Target, an archaeal mannose-6-phosphate isomerase (possibly a single domain of it): MISIFDLKEKMNEVKGKHCSPIDIALVNDQVVRMSYIDGEFHWHKHTDQDELFYILKGKLVIQLKNQQDLTLSEGQIAVIPKGLEHCPKSVEPTYVLLFEPLSLKTRGD

Starting binder, a nanobody (VHH), numbered sequentially along the chain: QVQLVESGGGLVQAEGSLRLSCLVSGDVFRVLSMGWYRQAPGKQREFVARIDSDGSTDYADSVRGRFTISKDNSKKTLYLQMGSLQPEDTAVYYCRLLARGEYWGQGTQVTVSS

The site ran from the target's N-terminal loop (M1 to F5), across a helix bearing E9, K10 and E13, to the loop residue K17 and the strand from I22 to L26. The structures and binding effects described here were computed, not measured, and are best read as plausible estimates.

In the starting model, the binder's framework met the helix: R45 formed a salt bridge with target E9, while Y37 hydrogen-bonded to target E13 and F47 lay against it. CDR2 reached target E13, K17 and I22, CDR1 touched the strand, and CDR3 placed L98 against target F5, D23 and I24. This design was the first incumbent, the running best on which each trial was built and against which it was compared.

Trial 1, R30F+E102T, gave a large predicted loss. R30 in CDR1 had rested on target L26. E102 in CDR3 had made a backbone hydrogen bond to target S3, packed against F5 and formed a salt bridge with K10. Threonine is shorter and cannot form that bridge, but the variant could not be placed reliably on the target, and this trial alone could not divide the loss between the mutations.

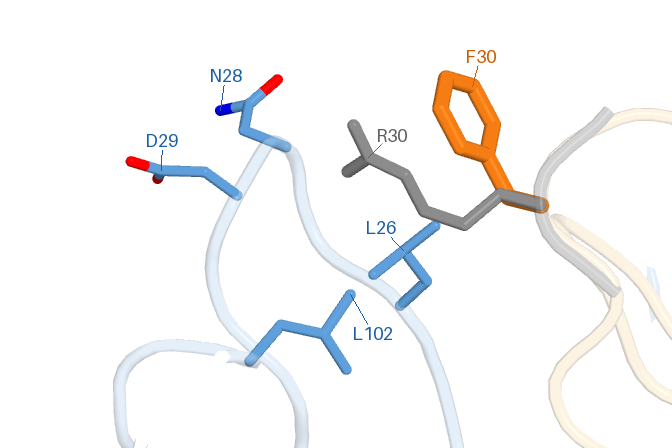
R30F near target L26, N28, D29 and L102, with the variant laid onto the earlier pose, the old side chain gray, the new one orange and target residues blue. These views use one predicted model apiece and draw its polar contacts as dashes; the text follows the consensus of the predictions, so the two can differ.

In trial 2, R50I was expected to reduce affinity sharply. R50 in CDR2 had paired with target E13 and packed against I22, and no dependable pose emerged without it. Isoleucine could in principle offer a nonpolar surface to I22, but it lacks arginine's reach and charge, so removal of the salt bridge was a likely cause.

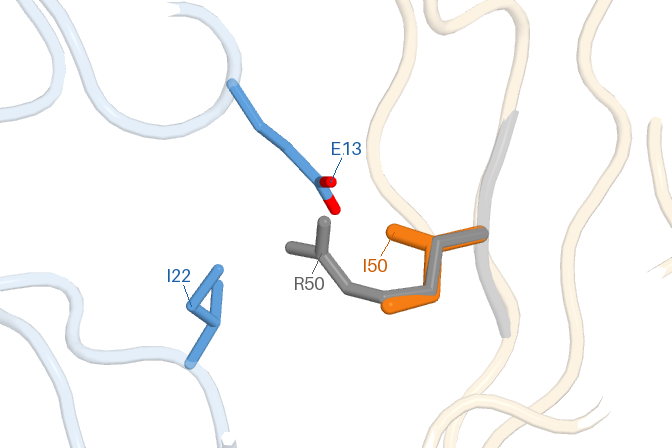
R50I beside target E13 and I22, with the variant laid onto the earlier pose.

Y59F, in trial 3, left predicted affinity about the same and was not kept. This CDR2 residue hydrogen-bonded to target K17 through its own backbone, and phenylalanine preserved the bond. The tyrosine hydroxyl appeared to contribute little.

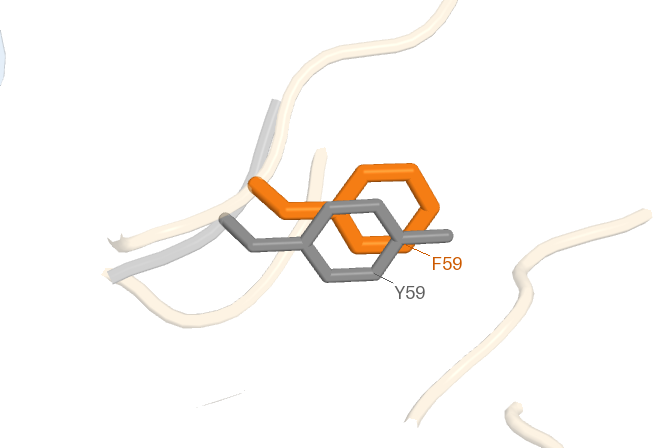
Y59F, with no target residue close enough to be drawn.

The predicted effect of V31F in trial 4 was strongly negative. Binder V31, in CDR1, had no stable contact with the target, yet the variant's binding mode was uncertain. The contacts did not explain this, although a bulky ring might have disturbed the shape of the loop.

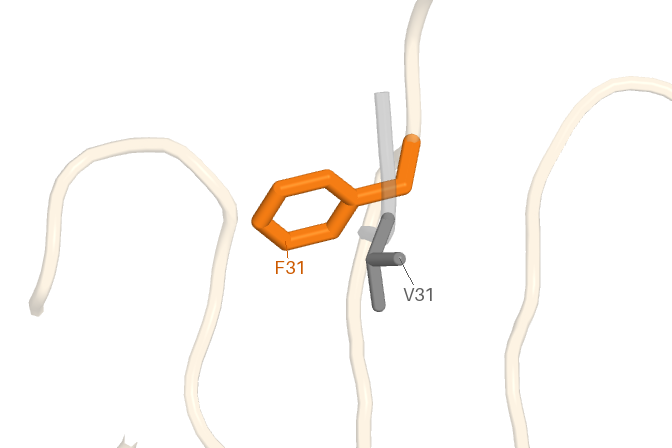
Binder V31F, with no target residue near enough to be shown.

With D58E, trial 5 was predicted to bind more weakly. D58 in CDR2 had packed against target K17 and formed a salt bridge with it, whereas the variant had no well-defined pose. Glutamate keeps the charge but adds a methylene group, which suggested that the placement of the carboxylate mattered.

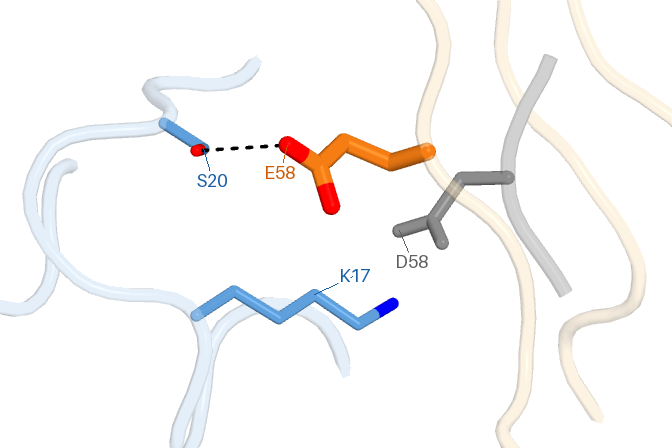
D58E near target K17 and S20.

Trial 6 introduced L32I and produced a predicted loss. L32 in CDR1 had lain against target D23, and the model could not settle on a complex for the variant. Isoleucine is similarly hydrophobic but branches closer to the backbone, so the difference was probably one of shape.

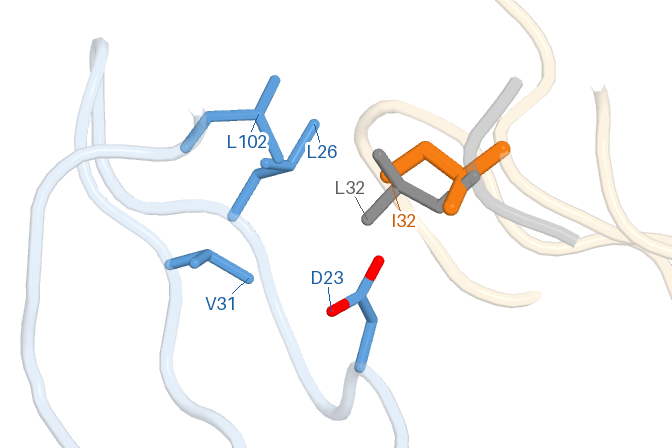
L32I among target D23, L26, V31 and L102.

L32E, in trial 7, was expected to reduce affinity greatly. Again no reliable pose was found. A carboxylate in place of leucine would lie near the acidic target D23 and a group of nonpolar side chains, plausibly adding charge repulsion to the cost of shedding water.

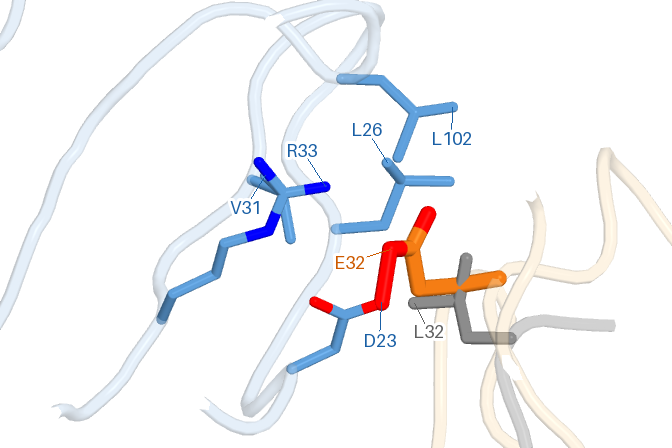
L32E among target D23, L26, V31, R33 and L102.

In trial 8, R30S made little predicted difference and was not adopted. Serine gave up the arginine's packing on target L26 and made no lasting contact of its own. That packing therefore seemed dispensable in this design.

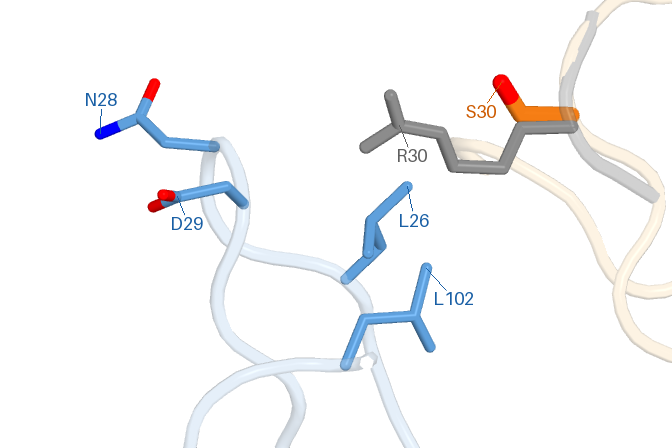
R30S near target L26, N28, D29 and L102.

R96Y was about neutral for predicted affinity in trial 9. R96 in CDR3 had placed a positive charge close to target K10, and tyrosine replaced this apparent repulsion with a hydrogen bond to the same lysine. The contacts did not show why such an exchange brought no gain, and R96 stayed.

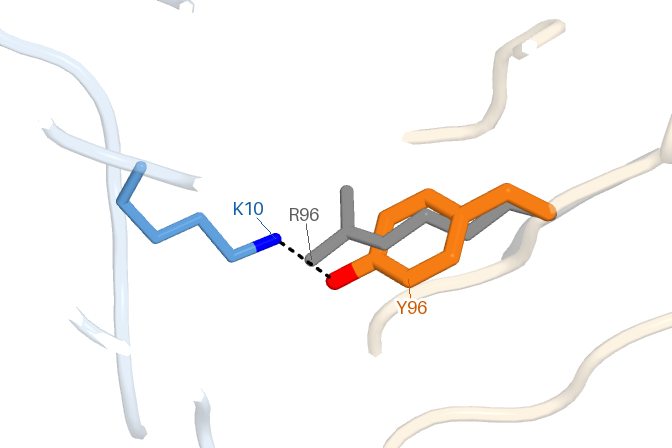
R96Y beside target K10.

Trial 10 tested E102T alone and gave a large predicted loss. With the glutamate that had engaged target S3, F5 and K10 replaced, the binder had no trustworthy pose. This mutation was thus sufficient for a loss like that of trial 1, leaving the effect of R30F unknown. Lost charge, shorter reach and branching near the backbone were all possible causes.

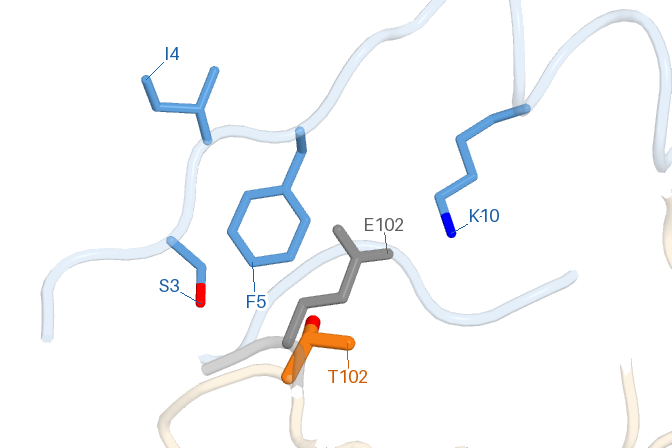
E102T near target S3, I4, F5 and K10.

In trial 11, G101R+E102Q was expected to enhance affinity, and the variant became the incumbent. In CDR3, G101 had only grazed target S3 and F5, whereas R101 packed against M1 and hydrogen-bonded to its backbone. Q102 kept the backbone bond to target S3 and the packing on F5, and traded the K10 salt bridge for a hydrogen bond to the backbone of I4. Elsewhere, binder R30 lost contact with target L26.

Closer engagement of the target's N-terminus may have produced the gain, though neither mutation was isolated. Because glutamine was accepted in this pair, the threonine result more likely reflected length or shape than charge alone.

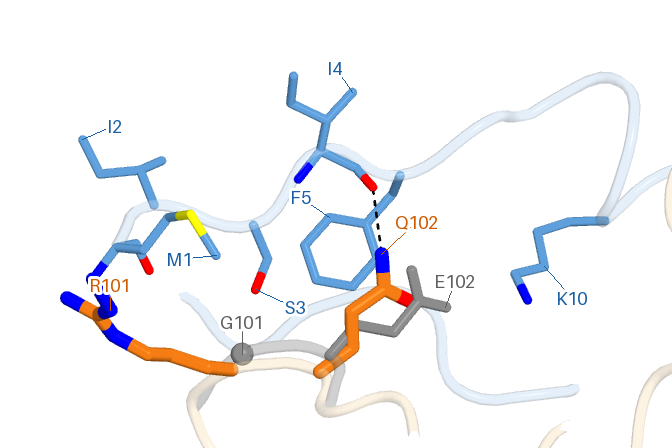
G101R+E102Q beside target M1 to F5 and K10.

The predicted effect of R96K+A99V in trial 12 was strongly negative. Both positions lie in CDR3, where R96 had been near target K10 and A99 had lightly brushed L26. Lysine would retain the like charge and valine would add bulk to the loop, but without a reliable pose or single variants the cause remained unresolved.

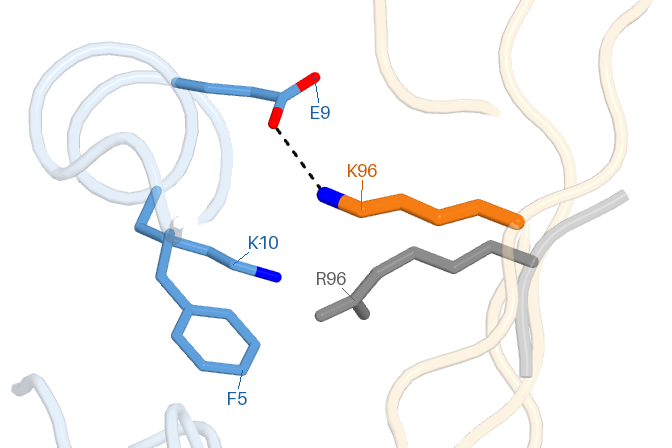
R96K near target F5, E9 and K10.

Trial 13, R50I+Q102E, was predicted to bind much more weakly. It removed the arginine paired with target E13 and restored glutamate where Q102 had contacted target S3, I4 and F5. No convincing complex resulted. R50I had caused a large predicted loss by itself in trial 2 and was the likelier cause, although a contribution from the reversion could not be excluded.

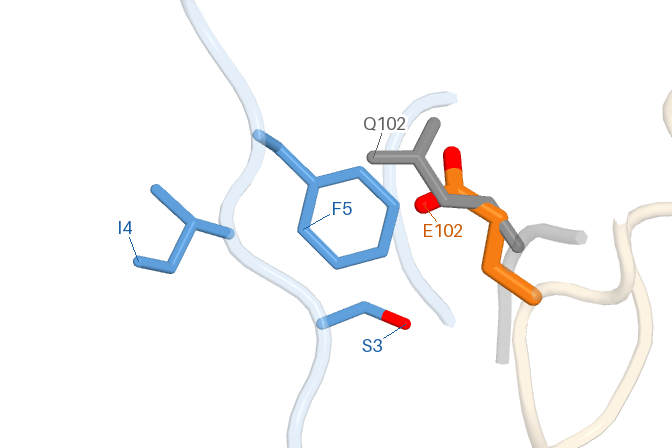
Q102E beside target S3, I4 and F5.

D52Q gave a predicted gain in trial 14 and was carried forward. D52 in CDR2 had made no consistent target contact, while the longer glutamine just reached target P21, I22 and D23. Binder Q102 also began to pack on target S3, although R101 lost its packing on M1 and R50 came close to the like-charged K10. A neutral amide may have suited the strand better than a carboxylate, given the nearby negative charge of target D23.

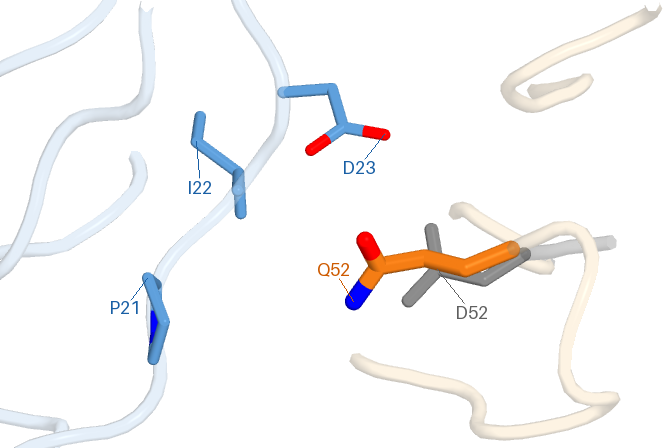
D52Q beside target P21, I22 and D23.

In trial 15, T57I was predicted to bind more tightly and yielded the new incumbent. Neither threonine nor isoleucine at this CDR2 position held a contact with the target, but binder Q52 now packed against target I22. The benefit was presumably indirect, perhaps arising from a change in how CDR2 was held.

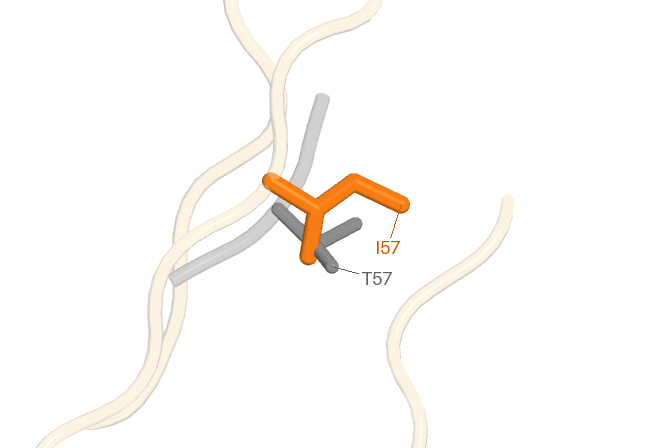
T57I, with no target residue close enough to be drawn.

L32R, in trial 16, brought a large predicted loss. Leucine had by then packed on both target D23 and L26, and arginine kept only the L26 contact. Binder S53 gained hydrogen bonds to target D23 and R33, but R30 lost the L26 contact it had regained, and Q102 lost its bond to the backbone of target I4. Although arginine might seem a natural partner for D23, no salt bridge formed. Together with the isoleucine and glutamate results, this suggested that the position depended on leucine's particular nonpolar shape.

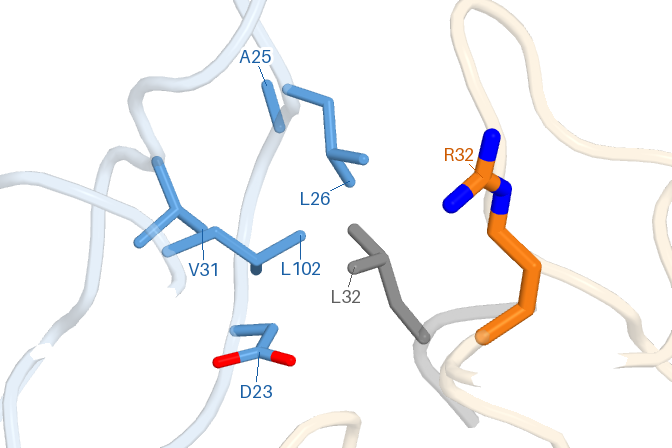
L32R among target D23, A25, L26, V31 and L102.

The predicted effect of F29S+Y59G in trial 17 was positive, and both mutations were retained. Position 29 in CDR1 had no persistent target contact before or after. G59 kept the backbone hydrogen bond to target K17, as phenylalanine had, consistent with that bond needing no side chain. Framework R64 was also no longer close to the like-charged K17. Relief of that repulsion may have helped, but the gain could not be assigned to either mutation.

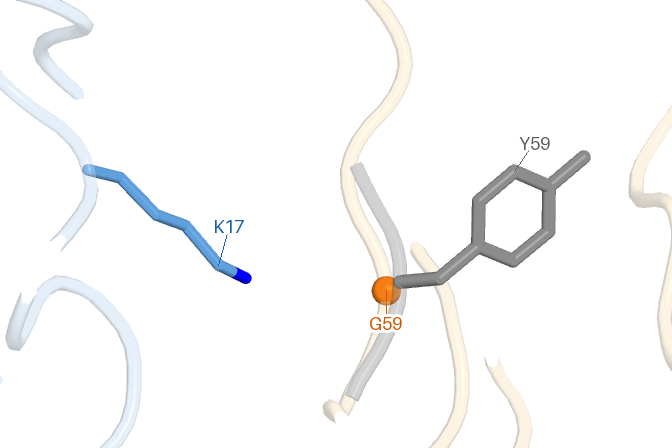
Y59G near target K17.

In trial 18, L32K+Q102H was expected to reduce affinity substantially. Binder L32 had been nestled against target D23, L26 and L102, while binder Q102 had bonded through its backbone to target S3 and lain against F5. The variant's placement was uncertain. Lysine fitted the pattern of unfavorable replacements at position 32, but the histidine's share was unknown.

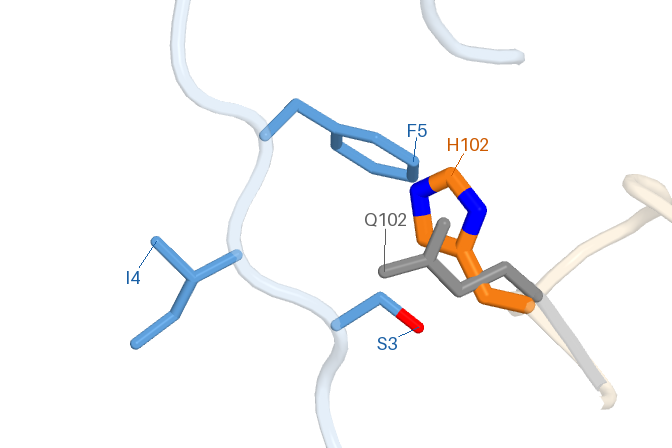
Q102H near target S3, I4 and F5, with the variant laid onto the earlier pose.

Trial 19, R30Q+R101I, produced essentially no predicted change, and the incumbent stood. Q30 preserved the packing on target L26 but not the hydrogen bond that R30 had been making to the backbone of N28. I101 packed on target M1, as the arginine had. Unless the two effects cancelled, neither position required a positive charge.

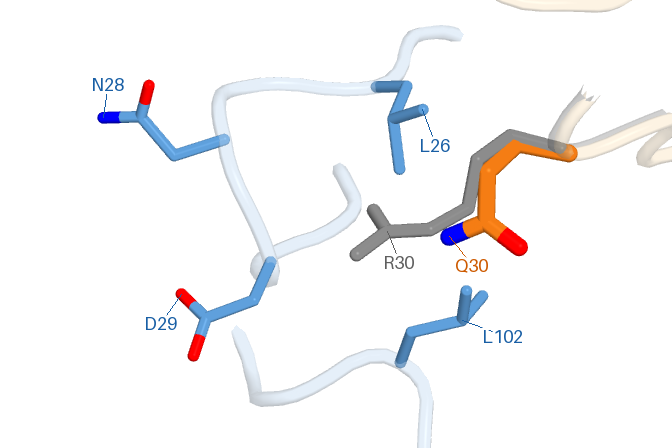
R30Q near target L26, N28, D29 and L102.

The best design overall was that of trial 17, carrying F29S+D52Q+T57I+Y59G+G101R+E102Q. It was predicted to bind much more tightly than the starting nanobody, and its interface was modelled with confidence.

Final sequence: QVQLVESGGGLVQAEGSLRLSCLVSGDVSRVLSMGWYRQAPGKQREFVARIQSDGSIDGADSVRGRFTISKDNSKKTLYLQMGSLQPEDTAVYYCRLLARRQYWGQGTQVTVSS

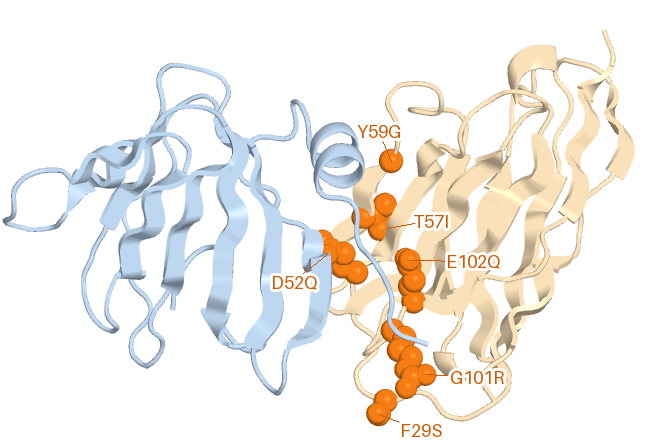
The final complex, with the target pale blue, the binder pale orange and side chains that differ from the start shown as orange spheres.

Against this target, the predictions favored arginine at binder position 50 to pair with target E13, aspartate at 58 to pair with K17, and leucine at 32 to fit against target D23, L26 and L102. They also favored a neutral glutamine at 52, which in the final model packed on target I22 and hydrogen-bonded to the backbone of P21 and D23. At binder position 102, a long polar side chain suited packing on target F5 while the backbone bonded to S3, with glutamine preferred alongside a residue at 101 able to reach M1. Binder Y37, R45 and F47 engaged the target helix and L98 covered F5, but these positions were never varied.

Binder positions 30 and 59 were comparatively permissive, the latter acting through its backbone, and isoleucine at 57 was favored despite making no direct contact. The predictions argued against charge or branching near the backbone at 32, isoleucine at 50, a longer acid at 58, threonine at 102, phenylalanine at 31 and the pair R96K+A99V. Preserving shape and reach at the sensitive positions appeared more useful than simply adding hydrogen bonds.